Target, an archaeal single-stranded DNA-binding protein: MTLQKLSLADCIRNLKEGINDFYVEVEVLNVERRMITSKGNIFVRALIKEGDTIATLVVWSSVKNTKNIEVIERNPARIRIIRPIKPSEWGTKDYNVDIWAHENITKIEEI

Starting nanobody, numbered sequentially rather than by an antibody scheme: EVQLVESGGGVVQPGGSLRLSCVASRIDFRRSVMAWYRQTPGNQRDWLATITTNGKTVYADSVKGRFTVSRDNAKNTVYLQMNSLRPEDTALYYCRDYWGNYWGQGTLVTVSS

Predicted complex (target, then binder):
Amino acid sequence: MTLQKLSLADCIRNLKEGINDFYVEVEVLNVERRMITSKGNIFVRALIKEGDTIATLVVWSSVKNTKNIEVIERNPARIRIIRPIKPSEWGTKDYNVDIWAHENITKIEEI
Amino acid sequence: EVQLVESGGGVVQPGGSLRLSCVASRIDFRRSVMAWYRQTPGNQRDWLATITTNGKTVYADSVKGRFTVSRDNAKNTVYLQMNSLRPEDTALYYCRDYWGNYWGQGTLVTVSS
């Protein structure tokens, strides 16, 4: 079964709780230096774009699996985000986050 | 408290130019990614331009070639130079601090004969 490609705009509008079985392809405009929480979680914020849609992506993982983090930290020009995650109200309100990516659910690929 | 204050809006004829300013206070401006948006009544805010911490700029297709975003980190200010203005550019213009999730109050630009 092949995952559907959505535009970034449609991705943001259609993100739902639970599994989001689609992917997007986006330009990466800016990657902030990683942050590490007291519990060892890693967060990297990135600004992404497709056409006239611009969005904030947070990539987070534990220290044991940093594959997505390593991809985004190379500051790639373009990425594919497979199975993005809807941010919680905490992420939306406090950090202006449109899309989460997490090691156990999301795969980020340089393209 | 964080404040973003836009200024420089006004009335201009088609083909004219305006320069908008947004002065930020109580944010770490050097690490901020700043953007300009605009809004017409009854519509969502439309993204126009972004300037990253490193000075990289990106523009919406509708304004590319006409608008230029720039920043002056010493003055905590982001600018939008708007050239070749058209009636459809009439809107309330906002600056935004992406990382802090802050918006300004807006400055009105009216383009009319």

The site spans target strand residues E27 to N30, R45 to L47, K49, I54 and T56, plus loop residues E32, G51, D52, Y95 and N96. The binder meets it with CDR2, CDR3 and part of its framework. All structures and outcomes here are computed predictions, and real binding may differ. Each design modifies the incumbent, the best binder so far, and is compared with it.

## Design 1: V58->W, Y59->Q, R96->H

In CDR2, binder V58 rests against target L29 and K49, while Y59 has no stable contact. Binder R96, in CDR3, hydrogen-bonds to target N96. The variant is predicted to behave like the incumbent and is not kept. Its placement is too uncertain to interpret.

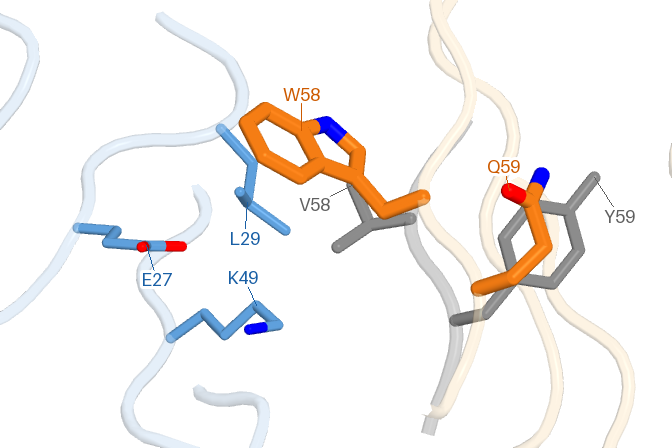
V58->W and Y59->Q near target E27, L29 and K49, with old side chains gray, new ones orange and target residues blue. In every panel, a dashed line is a polar contact in that particular model; the text goes by what most predictions agree on, which may be fewer bonds.

## Design 2: K56->Y, R96->N, N101->S

Binder K56, in CDR2, grazes target V28 and L29; CDR3 residues R96 and N101 both contact target N96. Introducing these substitutions is expected to lower binding. No reliable pose emerges, though two shorter side chains may reach target N96 less well.

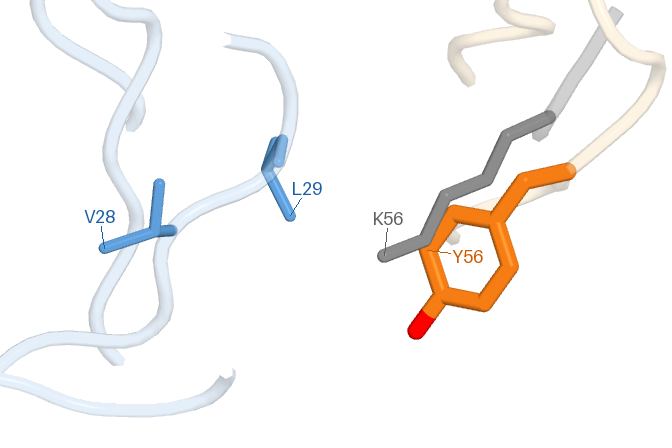
K56->Y beside target V28 and L29.

## Design 3: K56->I, V58->I

Binder K56 and V58 flank target L29, with V58 also meeting target K49. With both made isoleucine, the binder is predicted to hold less strongly. The new contacts are unresolved, but extra hydrophobicity here brings no apparent reward.

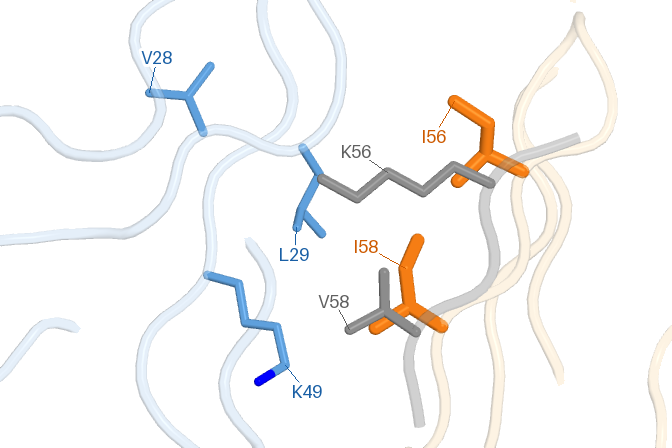
V58->I and K56->I by target V28, L29 and K49.

## Design 4: T52->S

Binder T52, in CDR2, lies against target N30. The prediction: a worse binder, with no dependable pose. Serine keeps the hydroxyl but lacks the methyl group, which probably supplies useful packing.

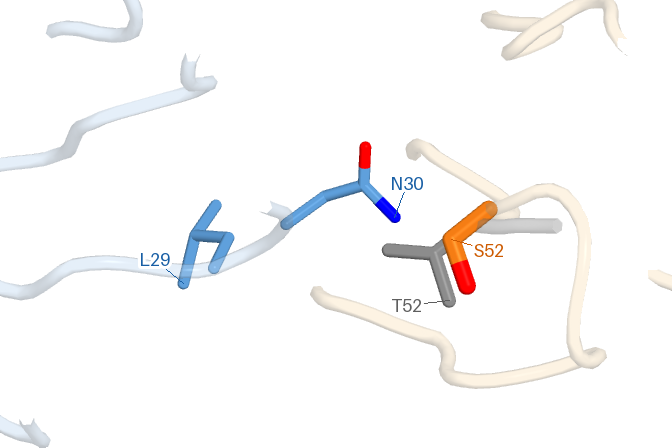
T52->S near target L29 and N30.

## Design 5: T53->S

Neighbouring binder T53 only brushes target N30. Assuming it becomes serine, the modelled complex is about as stable as before, and the incumbent stays. The pose is uncertain, but this methyl seems dispensable.

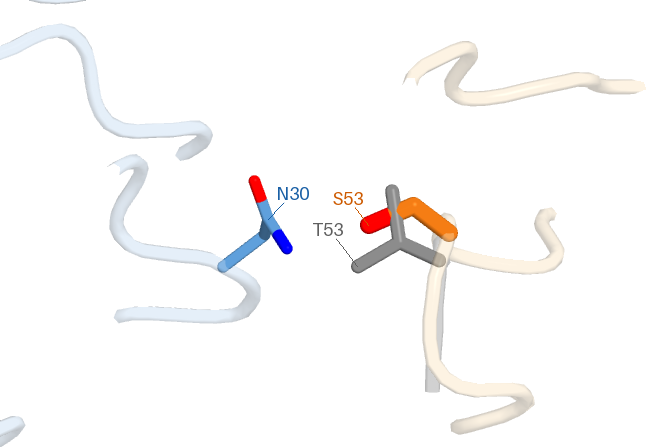
T53->S beside target N30.

## Design 6: T53->V, W99->F, N101->A

Binder W99, in CDR3, covers target E32, R45, A46, L47 and T56. Binder T53 skims target N30, and N101 meets target N96. For predicted binding, the combination is detrimental. Phenylalanine may cover too little of the tryptophan's patch, though no trustworthy pose supports this.

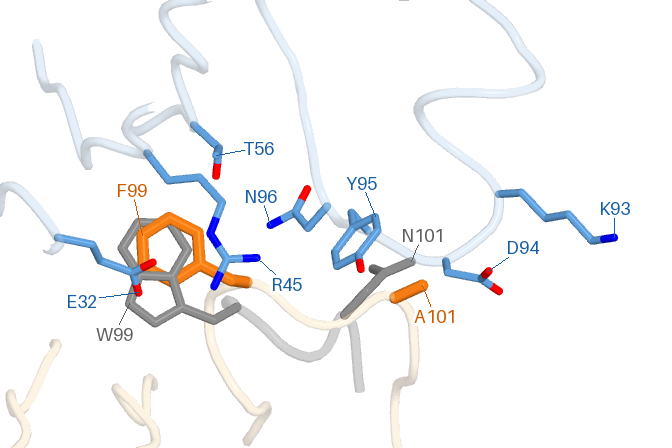
W99->F and N101->A with target E32, R45, T56 and N96.

## Design 7: K56->W, R96->N, N101->Q

Binder K56 lightly touches target V28 and L29, while R96 and N101 engage target N96. The variant behaves as a compromised binder in the prediction, and its placement is unclear. Like design 2, it removes two positive charges, and either loss could matter.

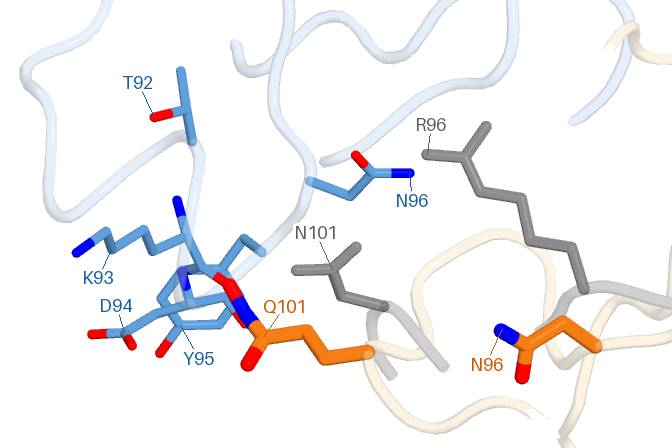
N101->Q and R96->N by the target loop from T92 to N96.

## Design 8: T52->Q, W99->H, N101->H

Binder T52 contacts target N30, W99 spans the patch around target L47, and N101 adjoins target N96. Introducing all three should lower binding, according to the model. No firm pose results; histidine's smaller, more polar ring is one plausible cause.

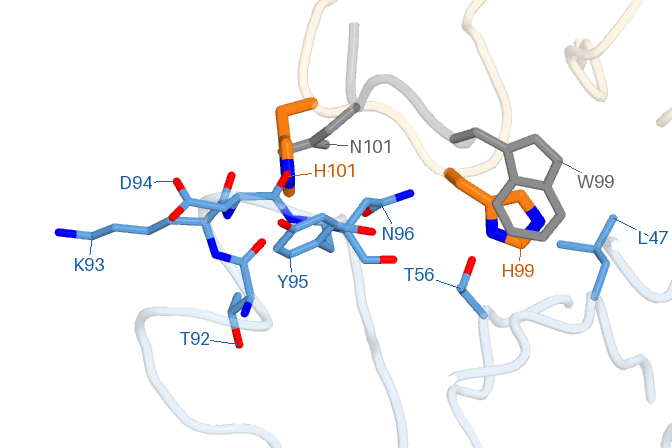
W99->H and N101->H, laid onto the incumbent's pose, near target L47, T56 and N96.

## Design 9: D28->N, T53->S

Binder D28, in CDR1, has no lasting contact, and T53 grazes target N30. So edited, the binder is expected to hold about as strongly, and neither substitution is kept. Neither new residue touches the target steadily, which fits the indifference.

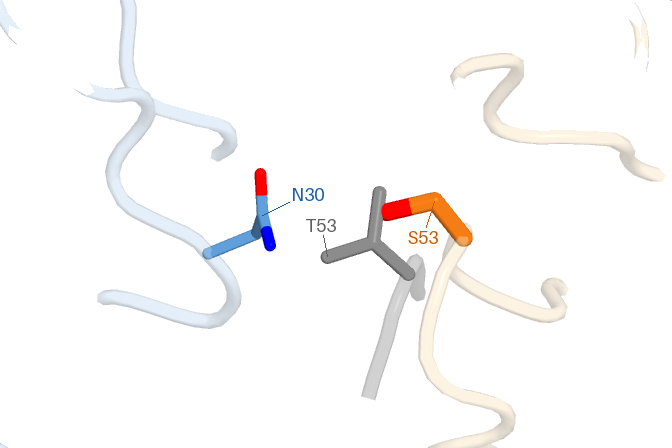
T53->S next to target N30.

## Design 10: T50->M, R96->Y, W99->T

Binder T50, in CDR2, leans on target I54, R96 bonds to target N96, and W99 covers the patch around target L47. The computed result: a worse binder that cannot be placed reliably. Threonine could hardly replace the indole surface, but the other substitutions may share responsibility.

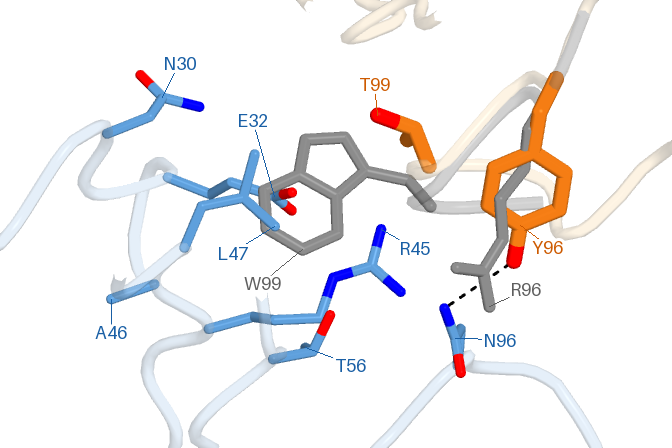
W99->T and R96->Y among target E32, R45, L47 and N96.

## Design 11: V58->W, N101->Y

Binder V58 sits against target L29 and K49, and N101 against target N96. Assuming both become aromatic, the complex is predicted to be less stable. The pose is doubtful. Design 1 tolerates W58, so suspicion falls tentatively on tyrosine's bulk.

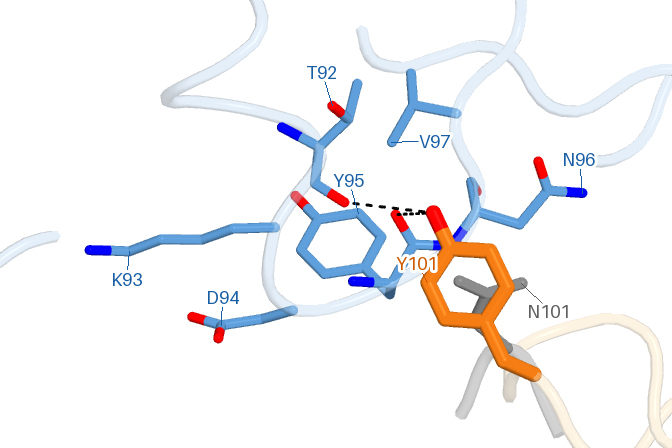
N101->Y along target residues T92 to V97.

## Design 12: R30->S

Binder R30, in CDR1, makes no persistent contact. As far as predicted binding goes, serine is roughly neutral, and it is not adopted. It also stays clear of the target, so this position probably contributes little.

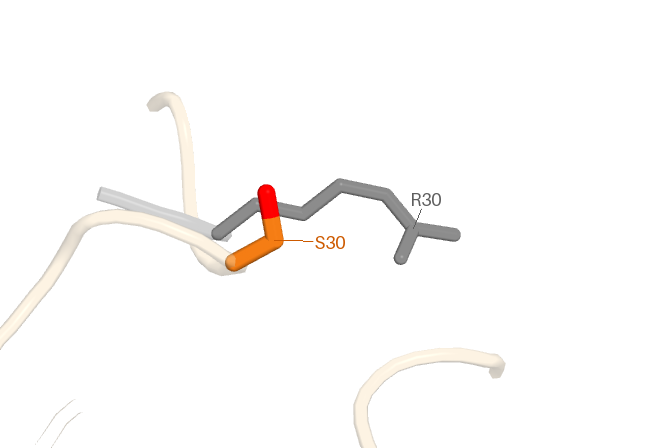
R30->S, with no target residue close enough to draw.

## Design 13: T53->S, N101->G

Binder T53 brushes target N30, and N101 presses against target N96. This variant is predicted to be an improved binder and becomes the incumbent.

S53 still skims target N30, and G101 only grazes target N96. Binder D61 loses its backbone hydrogen bond to target D52, along with that close pairing of negative charges, while binder R31 approaches the like-charged target R33. Since T53->S alone is neutral, glycine likely matters, perhaps with serine's help, by giving CDR3 room or flexibility.

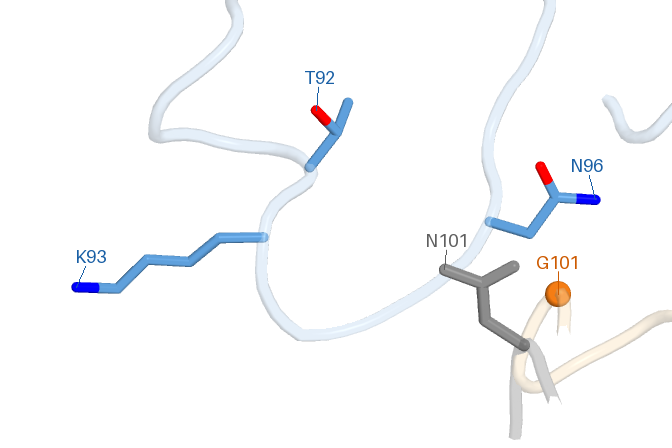
N101->G near target T92, K93 and N96.

## Design 14: Y98->L

Binder Y98, in CDR3, lies over target L47 and I54 and makes a backbone hydrogen bond to target N96. Introducing leucine is expected to raise binding greatly, and it is carried forward.

L98 keeps the hydrogen bond but loses the packing. Binder A60 now meets target D52, D61 regains its bond and charge proximity there, and binder R31 leaves target R33. The smaller side chain may let the binder settle differently, though these contacts do not explain so large a gain.

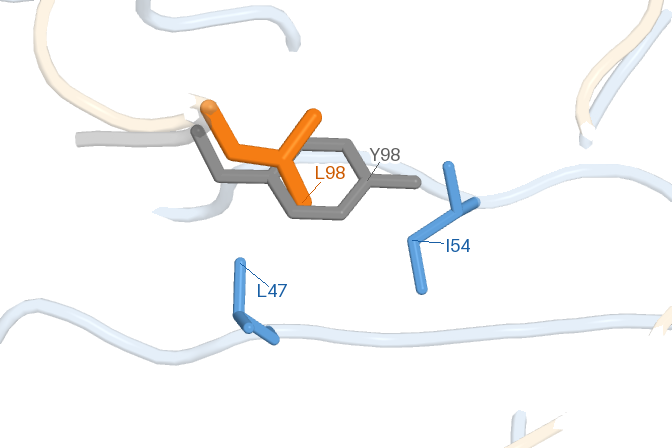
Y98->L beside target L47 and I54.

## Design 15: T52->L, R96->Q, W99->N

Binder T52 contacts target N30, and R96 now only skims target N96. Binder W99 covers target R45, A46, L47, T56 and V58, and shares a backbone-to-backbone hydrogen bond with target N96. With these substitutions, the binder is predicted to hold far less strongly. No credible pose remains, and losing the broad tryptophan contact is a likely contributor.

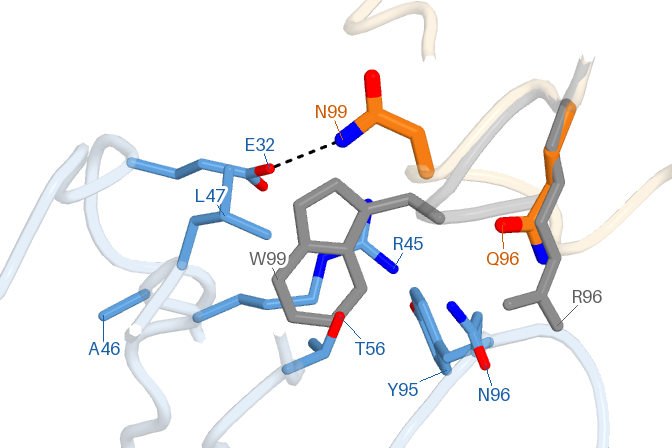
W99->N and R96->Q with target R45, L47, T56 and N96.

## Design 16: R30->S, L98->Y, G101->N

Binder R30 is off the interface, L98 bonds to target N96 through the backbone, and G101 grazes that same residue. The prediction: a much worse binder, without a settled pose. R30->S is harmless in design 12, so restoring the two starting CDR3 residues probably accounts for the drop.

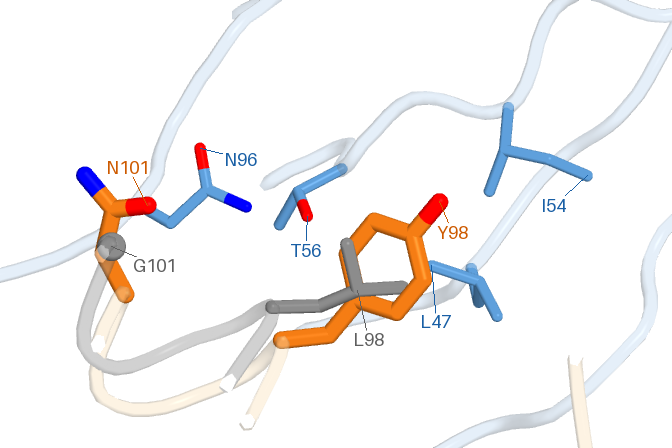
L98->Y and G101->N near target L47, I54 and N96.

## Design 17: T52->L, W99->Q

Binder T52 rests on target N30, and W99 on the strand patch around target L47. Assuming both substitutions, the modelled complex is less stable.

L52 still meets target N30. Q99 keeps the backbone bond to target N96 and the contact with R45, and adds a hydrogen bond to E32, but abandons target A46, L47, T56 and V58. One polar bond seems poor compensation for that much packing, although L52 may also contribute.

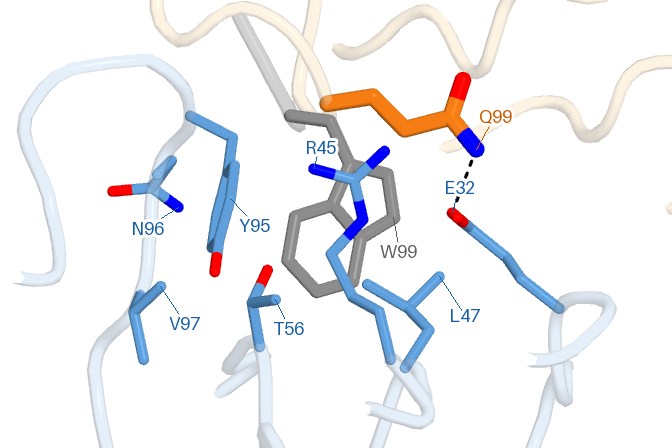
W99->Q among target E32, R45, L47 and N96.

## Design 18: V33->P, T57->K, L98->Y

Binder V33, in CDR1, touches target L47; T57, in CDR2, has no steady partner; and L98 holds its backbone bond to target N96. For predicted binding, the set is beneficial, and all three are carried forward.

P33 reaches both target N30 and L47, Y98 again covers target L47 and I54 while keeping the bond, and K57 stays free. Binder T52 gains target L29, and S53 forms two hydrogen bonds to target N30, one involving backbone. Binder A60 and D61 leave target D52. Proline may seat the loops so that tyrosine now fits, but no substitution is isolated.

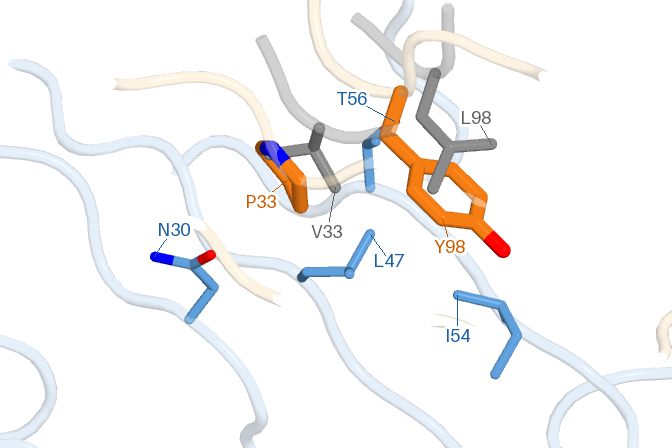
L98->Y and V33->P against target N30, L47, I54 and T56.

## Design 19: G101->D

Binder G101 has only glancing contact with target N96. The aspartate variant is predicted to be a compromised binder and is dropped. D101 lies more fully against target N96, so added contact apparently fails to offset the bulk, charge or lost flexibility.

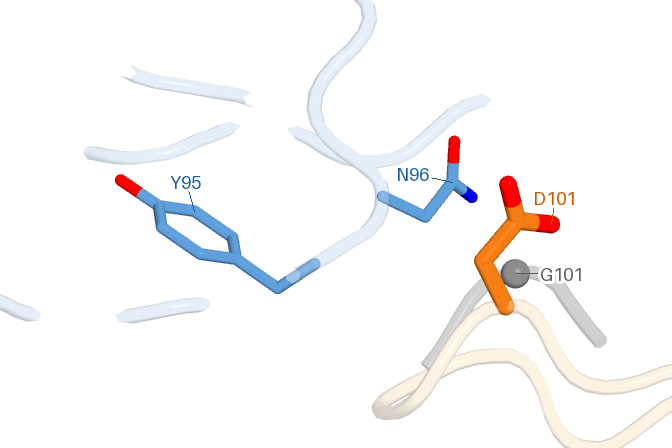
G101->D beside target Y95 and N96.

## What this target favors

The best overall is design 18, predicted to bind far better than the start, with a confidently modelled interface. It carries V33->P, T53->S, T57->K and N101->G.

Final sequence: EVQLVESGGGVVQPGGSLRLSCVASRIDFRRSPMAWYRQTPGNQRDWLATITSNGKKVYADSVKGRFTVSRDNAKNTVYLQMNSLRPEDTALYYCRDYWGGYWGQGTLVTVSS

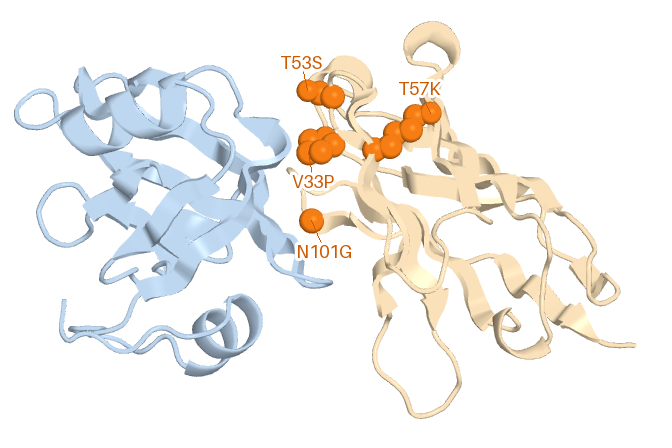
The final complex, with the target pale blue, the binder pale orange and side chains that differ from the start as orange spheres.

The predictions favor broad hydrophobic cover around target L47. Binder W99 supplies it from target E32 and R45 across to T56, and every design replacing it fares worse, though always alongside other substitutions. Binder P33 and Y98 also meet L47, and the backbone at 98 and 99 bonds to target N96. Position 98 depends on context: leucine is much preferred with V33 and T57, yet the best design has tyrosine with P33 and K57.

In CDR2, the models favor threonine at 52 against target L29 and N30, a small hydroxyl at 53 for N30, and lysine at 56, which forms a salt bridge with target E27 in the final complex. Binder V58 and framework W47 cover target L29, K49, D52 and I54 between them.

Glycine is the favored residue at binder 101. The predictions argue against adding a side chain there, trimming T52 to serine, or trading W99 for something smaller or more polar.